Reading the interface of a lectin-binding minibinder

The target is a ricin-type beta-trefoil lectin protein from Pseudomonadota.

Target sequence: MEFVAGKKYKIVNRDSKRVLADSGGKLIVYDGPDQPDQYWFVLDFGAQGYRLMNAVHLGAVIADSGGNPIAYQGPDQPDQYWNIYLDGDGYILRCRPSGDALADVNGLRVSPASGGVQSNQHWLFV

Starting binder sequence: QYPRRPRYDREITDEELLRNLKEFGRNVFRKFREALRSGSSGNVRPYASAIRVYLDILFEVLERMQ

Co-folded model of the target and the binder:
């Protein structure tokens, strides 16, 4: 399913079916009941890429903080910008400065670009 | 059946919310101005979408505070 900038979505790992959630300031993958902190606005900043802002923890955006994916409320930083592109039937989310891809590898992590595209790096916007 | 995930009790305060919203707005409008000034073939339209999200949230917050 294609996403539309300015809309909000659950971001679901294609392999694990777990969703990204900002659980009280902690960015996690979650496989339990639907909750409001599982929804993210897709904000398009053109050539700079996308920011993903939590729909209830306003101002919290997904960031790759030195190889650690977090939900961050604070100043605008380059590690909060993502290239999001379709690969087959799923989206790859690469942090702009690092090139690392968001993945669910028995838990949320970023995977190095040097490893290429892996199945657990595919996400659906629903 | 999964147990319900514990909800963290720490909620963002109204003061923190307004500060973050102001910061979000400043960043979005700054980027919009930069795109206009560059005269690039692009691409101000993506920033208009982000501005709309900012305005929608702002109006919702202002109504809640009344």
């Amino acid at each position: 399913m294609e996403f539309v900038a300015g809309k909000k979505y659950k971001i679901v790992n294609r392999d694990s079916k777990r969703v990204l959630a900002d659980s009280g300031g902690k960015l996690i993958v979650y496989d339990g009941p639907d909750q409001p902190d599982q929804y993210w606005f897709v904000l398009d900043f053109g050539a700079q890429g996308y920011r993903l802002m939590n729909a209830v923890h306003l101002g919290a955006v997904i960031a790759d903080s030195g190889g650690n994916p977090i939900a961050y409320q604070g100043p605008d930083q380059p590690d909060q910008y993502w290239n999001i592109y379709l690969d087959g039937d799923g989206y790859i989310l690469r942090c702009r400065p690092s090139g690392d891809a968001l993945a669910d590898v028995n838990g949320l992590r970023v995977s190095p670009a040097s490893g290429g595209v892996q199945s657990n790096q595919h996400w659906l916007f629903v | 059946q999964y147990p319900r995930r514990p909800r963290y009790d720490r909620e963002i305060t109204d003061e923190e919310l307004l500060r973050n919203l102001k910061e979000f707005g400043r960043n979005v409008f700054r980027k919009f101005r930069e795109a206009l000034r560059s005269g690039s073939s692009g691409n101000v339209r993506p920033y208009a979408s982000a501005i709309r999200v900012y305005l929608d949230i702002l109006f919702e917050v202002l109504e809640r505070m009344q």

All structures and effects described here come from computational prediction and assessment of the interface, not from measurement.

Problem. The starting design is the first baseline. Its K31, in helix 1, rests against target F45 and Q48, hydrogen-bonds to Q48 and forms a salt bridge with D76. What does K31R do?

Solution. The predicted effect is positive, and this variant becomes the baseline. Arginine keeps the contacts with target F45 and D76 and trades Q48 for a hydrogen bond to Y81. Its broad, charged tip probably serves an acid and a hydroxyl together better than lysine can.

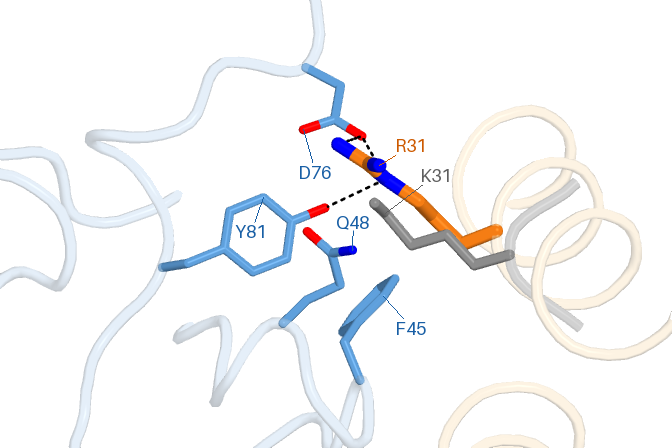
K31R beside target F45, Q48, D76 and Y81, with the old side chain gray, the new one orange and target residues blue. In every panel, a dashed line is a polar contact in that particular model; the discussion ignores those that don't recur across predictions.

Problem. A variant combines F24I, R31I and N43F. In helix 1, binder F24 lies against target L43 and M53, and R31 engages F45, D76 and Y81. Binder N43, in helix 2, only grazes target A47. How does it fare?

Solution. Computed binding goes down sharply, and the baseline stays. No reliable binding arrangement emerges. Losing both an aromatic ring and a salt bridge is a plausible cause, but the individual changes cannot be separated.

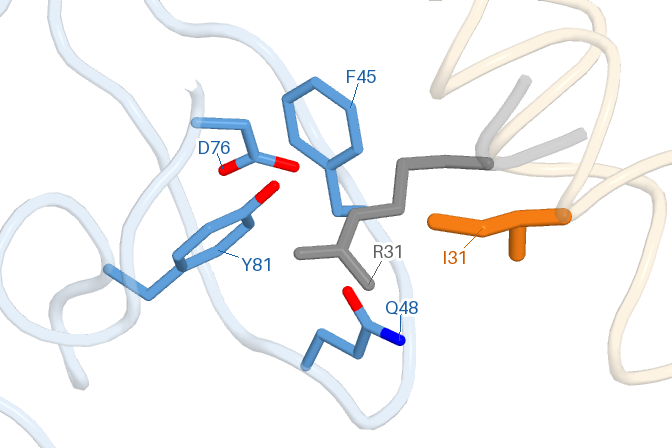
R31I with target F45, Q48, D76 and Y81.

Problem. Binder Y2, in the N-terminal loop, leans on target Y30. What follows from Y2L?

Solution. The change is predicted to be harmless but brings no gain, so it is not kept. Leucine finds no lasting contact with the target, which suggests that the tyrosine's contact contributes little.

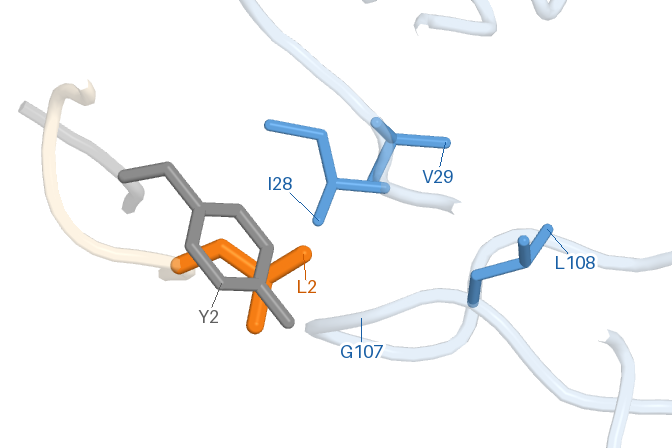
Y2L near target I28, V29, G107 and L108, with the old binder superimposed on the new pose.

Problem. Binder P46, early in helix 2, sits against target D44 and G46. What is the effect of P46F?

Solution. It is predicted to be severely damaging and is discarded. The binder can no longer be placed with confidence. Proline is compact and rigid, and a large aromatic ring may fit poorly so close to the target's strand.

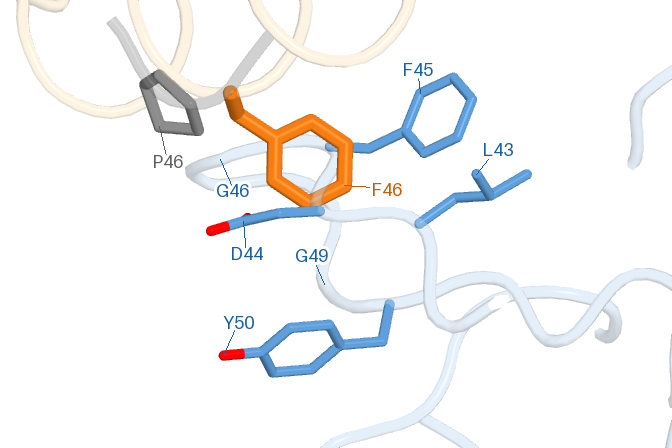
P46F beside target D44, F45 and G46, with the variant superimposed on the earlier design's pose.

Problem. Consider Y8A, R31G and N43A together. Binder Y8, in the loop, touches target V56, R31 engages target F45, D76 and Y81, and N43 just brushes target A47. What happens?

Solution. The predicted effect is strongly negative, with no dependable pose, and the baseline is unchanged. Glycine cannot make arginine's polar contacts and tends to destabilize helices. That may explain the result, although either alanine could share the blame.

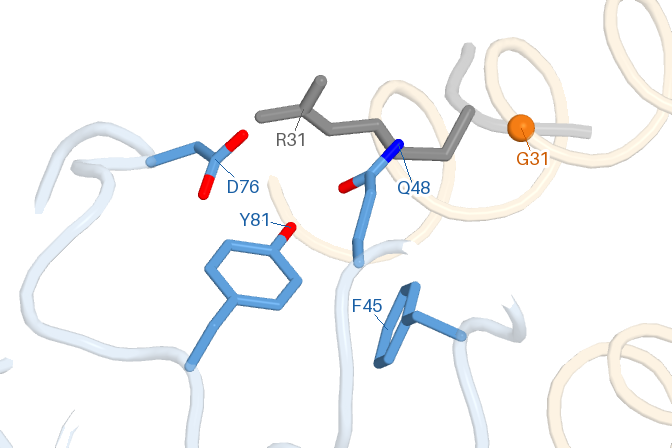
R31G with target F45, Q48, D76 and Y81.

Problem. Binder A50, in helix 2, hardly reaches target L43 and D44. How does A50V compare?

Solution. Computed binding goes up substantially, making this the new baseline. Valine nestles against target L43 and F45, probably filling hydrophobic space that alanine leaves empty. Binder L21 also gains contact with target L58. These gains appear to outweigh the loss of binder R5's hydrogen bond to target Q35, Y8's contact with V56 and S49's contact with A5.

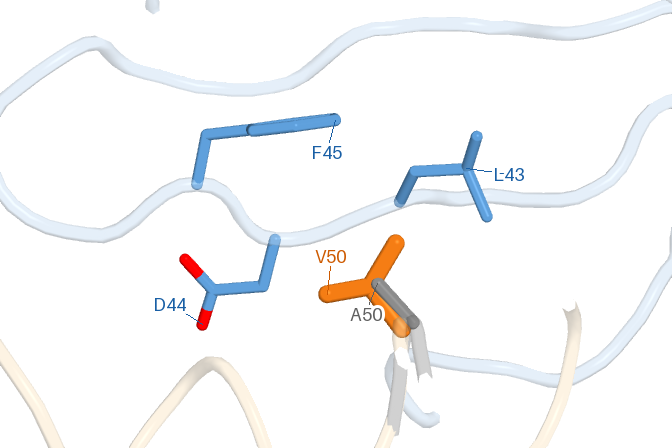
A50V beside target L43, D44 and F45.

Problem. A variant carries R5D, Y8L and P46R. In the baseline, binder loop residues R5 and Y8 touch target Y30 and P36, respectively, while P46 meets target D44 and G46. What is the combined effect?

Solution. The combination is predicted to be very harmful and is dropped. Binder D5 has no stable partner, L8 touches target G25, and R46 forms a salt bridge with target D44. The binder shifts: its I12 and N20 make new contacts with target Q73, and F24 with F45, but N20 and L21 leave target L58. Disturbed packing may cost more than the salt bridge supplies, though no single change can be blamed from this variant.

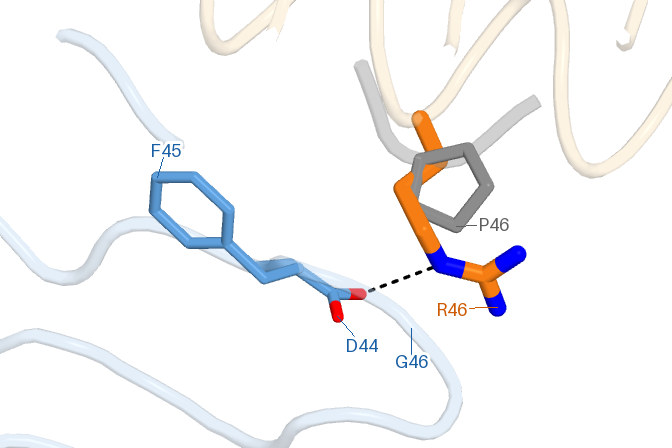
P46R with target D44, F45 and G46.

Problem. Take P6Q, F24I and V53L together. Binder P6, in the loop, touches target S23, and F24 covers target L43 and M53. Binder V53, in helix 2, fits against target G6, F41 and L43. How does the variant compare?

Solution. Computed binding goes down steeply, no trustworthy pose is found, and the baseline stands. Reshaping two hydrophobic side chains that share target L43 could spoil their fit, but the loop change may also matter.

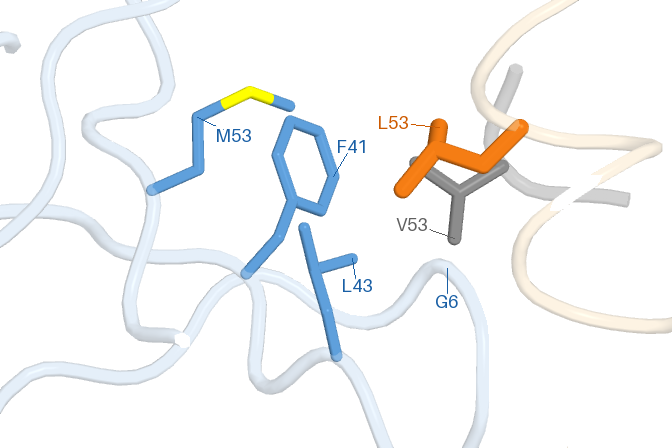
V53L near target G6, F41, L43 and M53.

Problem. Binder Y8 rests on target P36. What does Y8L do by itself?

Solution. It is predicted to be highly damaging and is not retained. Leucine only skims target G24 and G25, and the pose moves, with binder I57 reaching target F41 and V53 leaving target G6. The tyrosine may help position the loop and, through it, the helices. The contacts alone do not explain so large an effect.

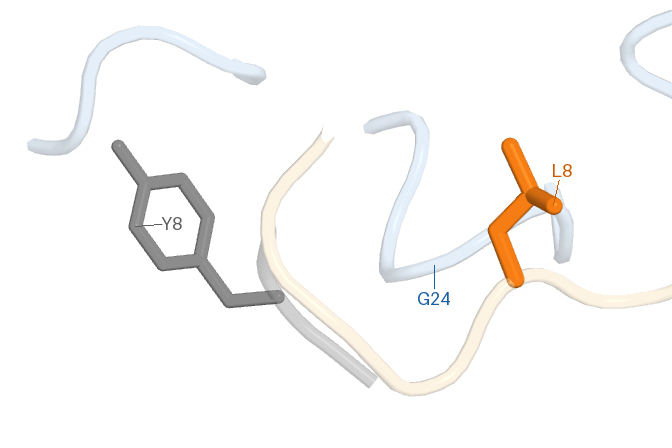
Y8L near target G24, with the old binder superimposed on the new pose.

Problem. Binder P46 lies against target D44 and G46. What does P46R do alone?

Solution. The predicted effect is markedly negative, so proline stays. Arginine touches target D44, F45 and G46 and forms a salt bridge with D44, while binder R31 gains a hydrogen bond to target Q48. However, the binder moves and its V53 loses target G6. As with phenylalanine, a bulkier residue without proline's backbone constraint seems to seat helix 2 poorly, even when its charge is complementary.

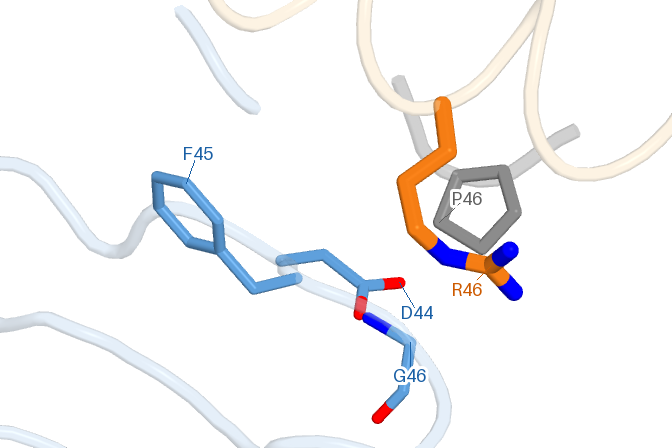
P46R beside target D44, F45 and G46.

Problem. A variant joins R5D, I57L and L58K. Binder R5 touches target Y30. In helix 2, binder I57 contacts target L58, while the binder's own L58 has no consistent partner on the target. What is the result?

Solution. The set is predicted to be advantageous, and all three changes enter the baseline. Binder L57 reaches both target F41 and L58, whereas D5 and K58 make no steady target contact. The pose adjusts, so that binder E23 hydrogen-bonds to target Q73 and touches G74, and F24 meets target R51. Binder N20 gives up its Q73 hydrogen bond and its contact with target L58. Better hydrophobic coverage at position 57 is one possible reason, but no change is isolated.

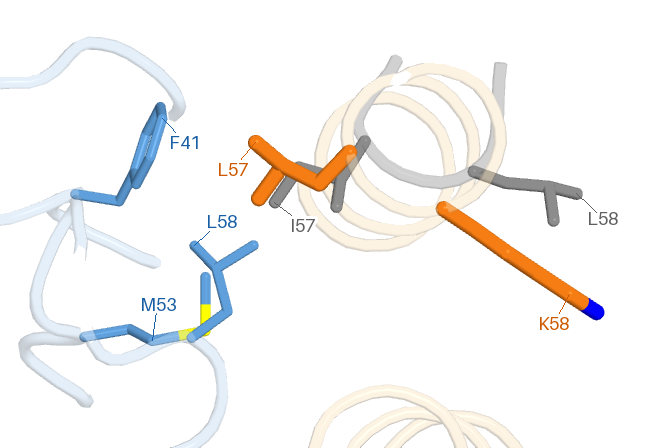
I57L and L58K near target F41, M53 and L58.

Problem. In this baseline, binder Y2 has no persistent contact with the target. What about Y2H?

Solution. Computed binding stays about level, and the baseline is kept. Histidine makes no steady contact either. Together with Y2L, this suggests that the interface depends little on this side chain.

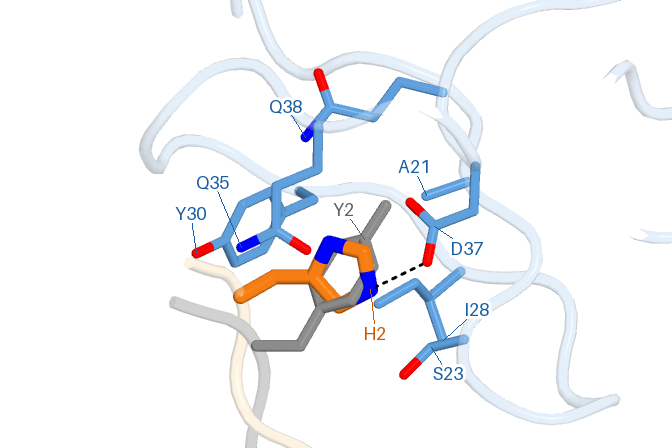
Y2H near target S23, I28, Y30, Q35 and D37.

Problem. Binder L57 spans target F41 and L58. How does L57V fare?

Solution. It is predicted to be tolerated, without an advantage, so leucine remains. Valine touches the same target residues. The site appears to accept branched hydrophobic side chains of somewhat different lengths.

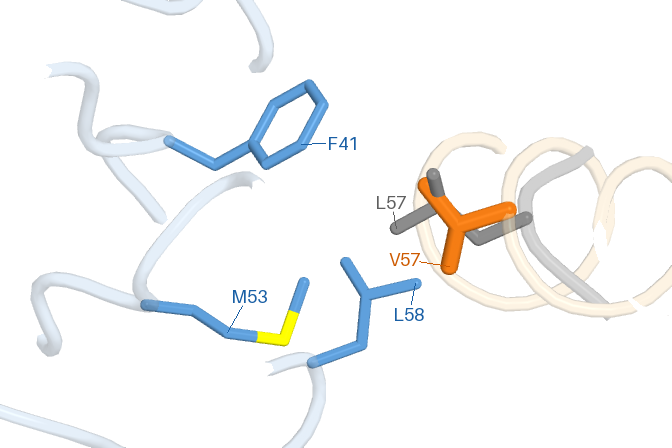
L57V with target F41, M53 and L58.

Problem. Binder V61, late in helix 2, makes only glancing contact with target L58. What does V61A do?

Solution. Computed binding goes down, and the change is set aside. Alanine has no stable target contact, and the pose shifts. Binder L17 and L21 both lose target L58, N20 swaps packing against target Q73 for a hydrogen bond, and Y2 meets target S23. Valine may therefore support the hydrophobic cluster around target L58 despite hardly touching it.

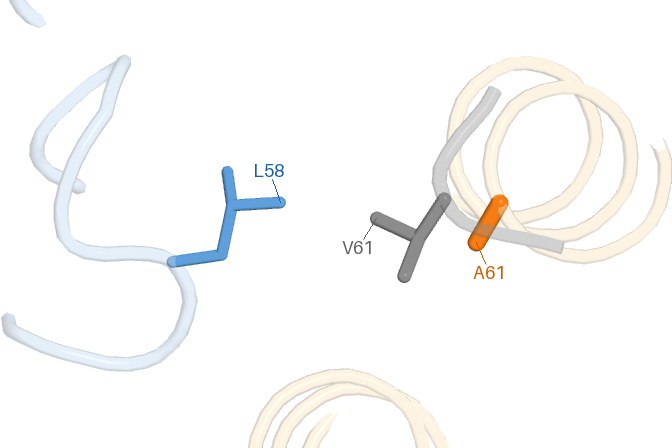
V61A near target L58.

Problem. Binder Q1, at the tip of the loop, has no regular contact with the target. What is the effect of Q1S?

Solution. The predicted effect is neutral, and the baseline carries on. Serine also stays unengaged, although neighboring binder Y2 picks up target S23. The terminus probably contributes little.

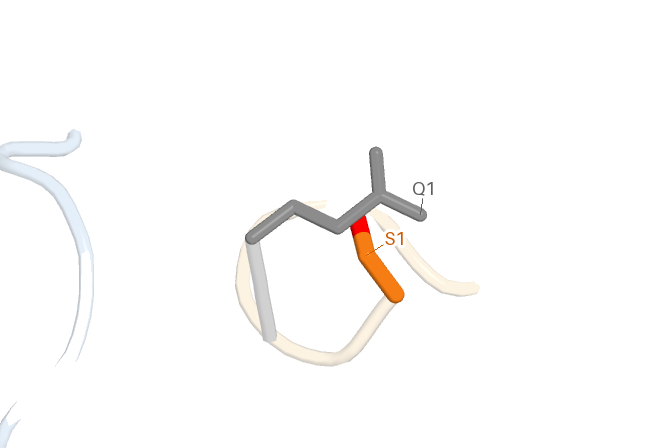
Q1S, with the old binder superimposed on the new pose and no target residue near enough to draw.

Problem. Binder P46 still sits on target D44 and G46. What happens with P46N?

Solution. The change is predicted to be harmful, and proline is retained. Asparagine hydrogen-bonds to target D44 and touches D44, F45 and G46, while binder V53 gains target A5. Yet binder R31 loses its packing against target F45, and Y47 and S49 lose their hydrogen bonds to the backbone of target F45 and A5, respectively. All three replacements at position 46 fit the inference that proline's shape and rigidity help seat the helix.

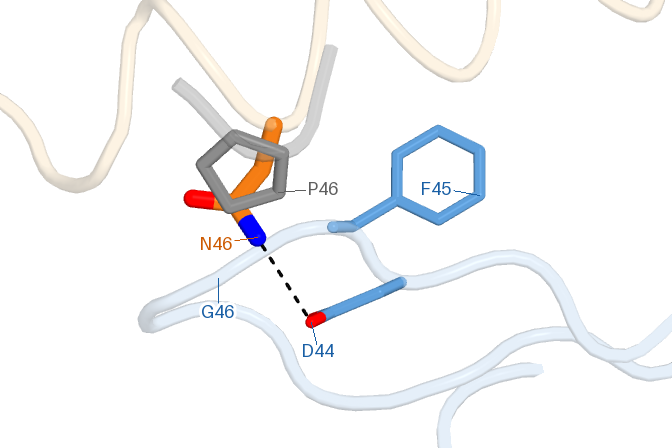
P46N beside target D44, F45 and G46.

The best design overall carries R5D, K31R, A50V, I57L and L58K. Its computed binding is far above that of the starting design, and its interface is predicted with confidence.

Final binder sequence: QYPRDPRYDREITDEELLRNLKEFGRNVFRRFREALRSGSSGNVRPYASVIRVYLDLKFEVLERMQ

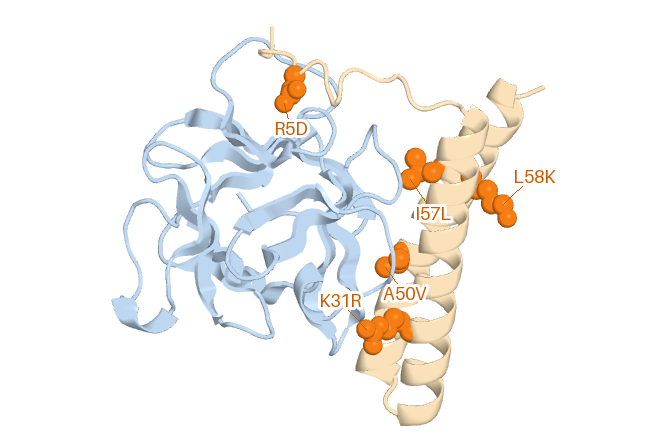
The final complex, with the target pale blue, the binder pale orange and side chains that differ from the start shown as orange spheres.

For this target, the predictions favor a hydrophobic face spread across both binder helices. Valine at binder position 50 fits target L43 and F45 much better than alanine does, and leucine or valine at 57 covers target F41 and L58. Binder F24 lies over target L43, R51, M53 and G59, and V53 against G6, F41 and L43. Both are sensible to keep, though they are changed only in combinations. Binder L17 and L21 flank target L58, apparently supported by V61, while V28 and Y47 meet target F45.

Around this face, the predictions favor well-placed polar groups. Arginine is preferred to lysine at binder position 31, where it reaches target D76 and Y81. Binder R30 also pairs with D76, E23 hydrogen-bonds to target Q73, and Y47 and S49 hydrogen-bond to the target's backbone.

The predictions also favor keeping proline at binder position 46 and tyrosine at 8, while positions 1 and 2 appear permissive. They argue against shrinking binder V61 to alanine, and against chasing a salt bridge or hydrogen bond to target D44 from position 46 at the expense of the surrounding fit.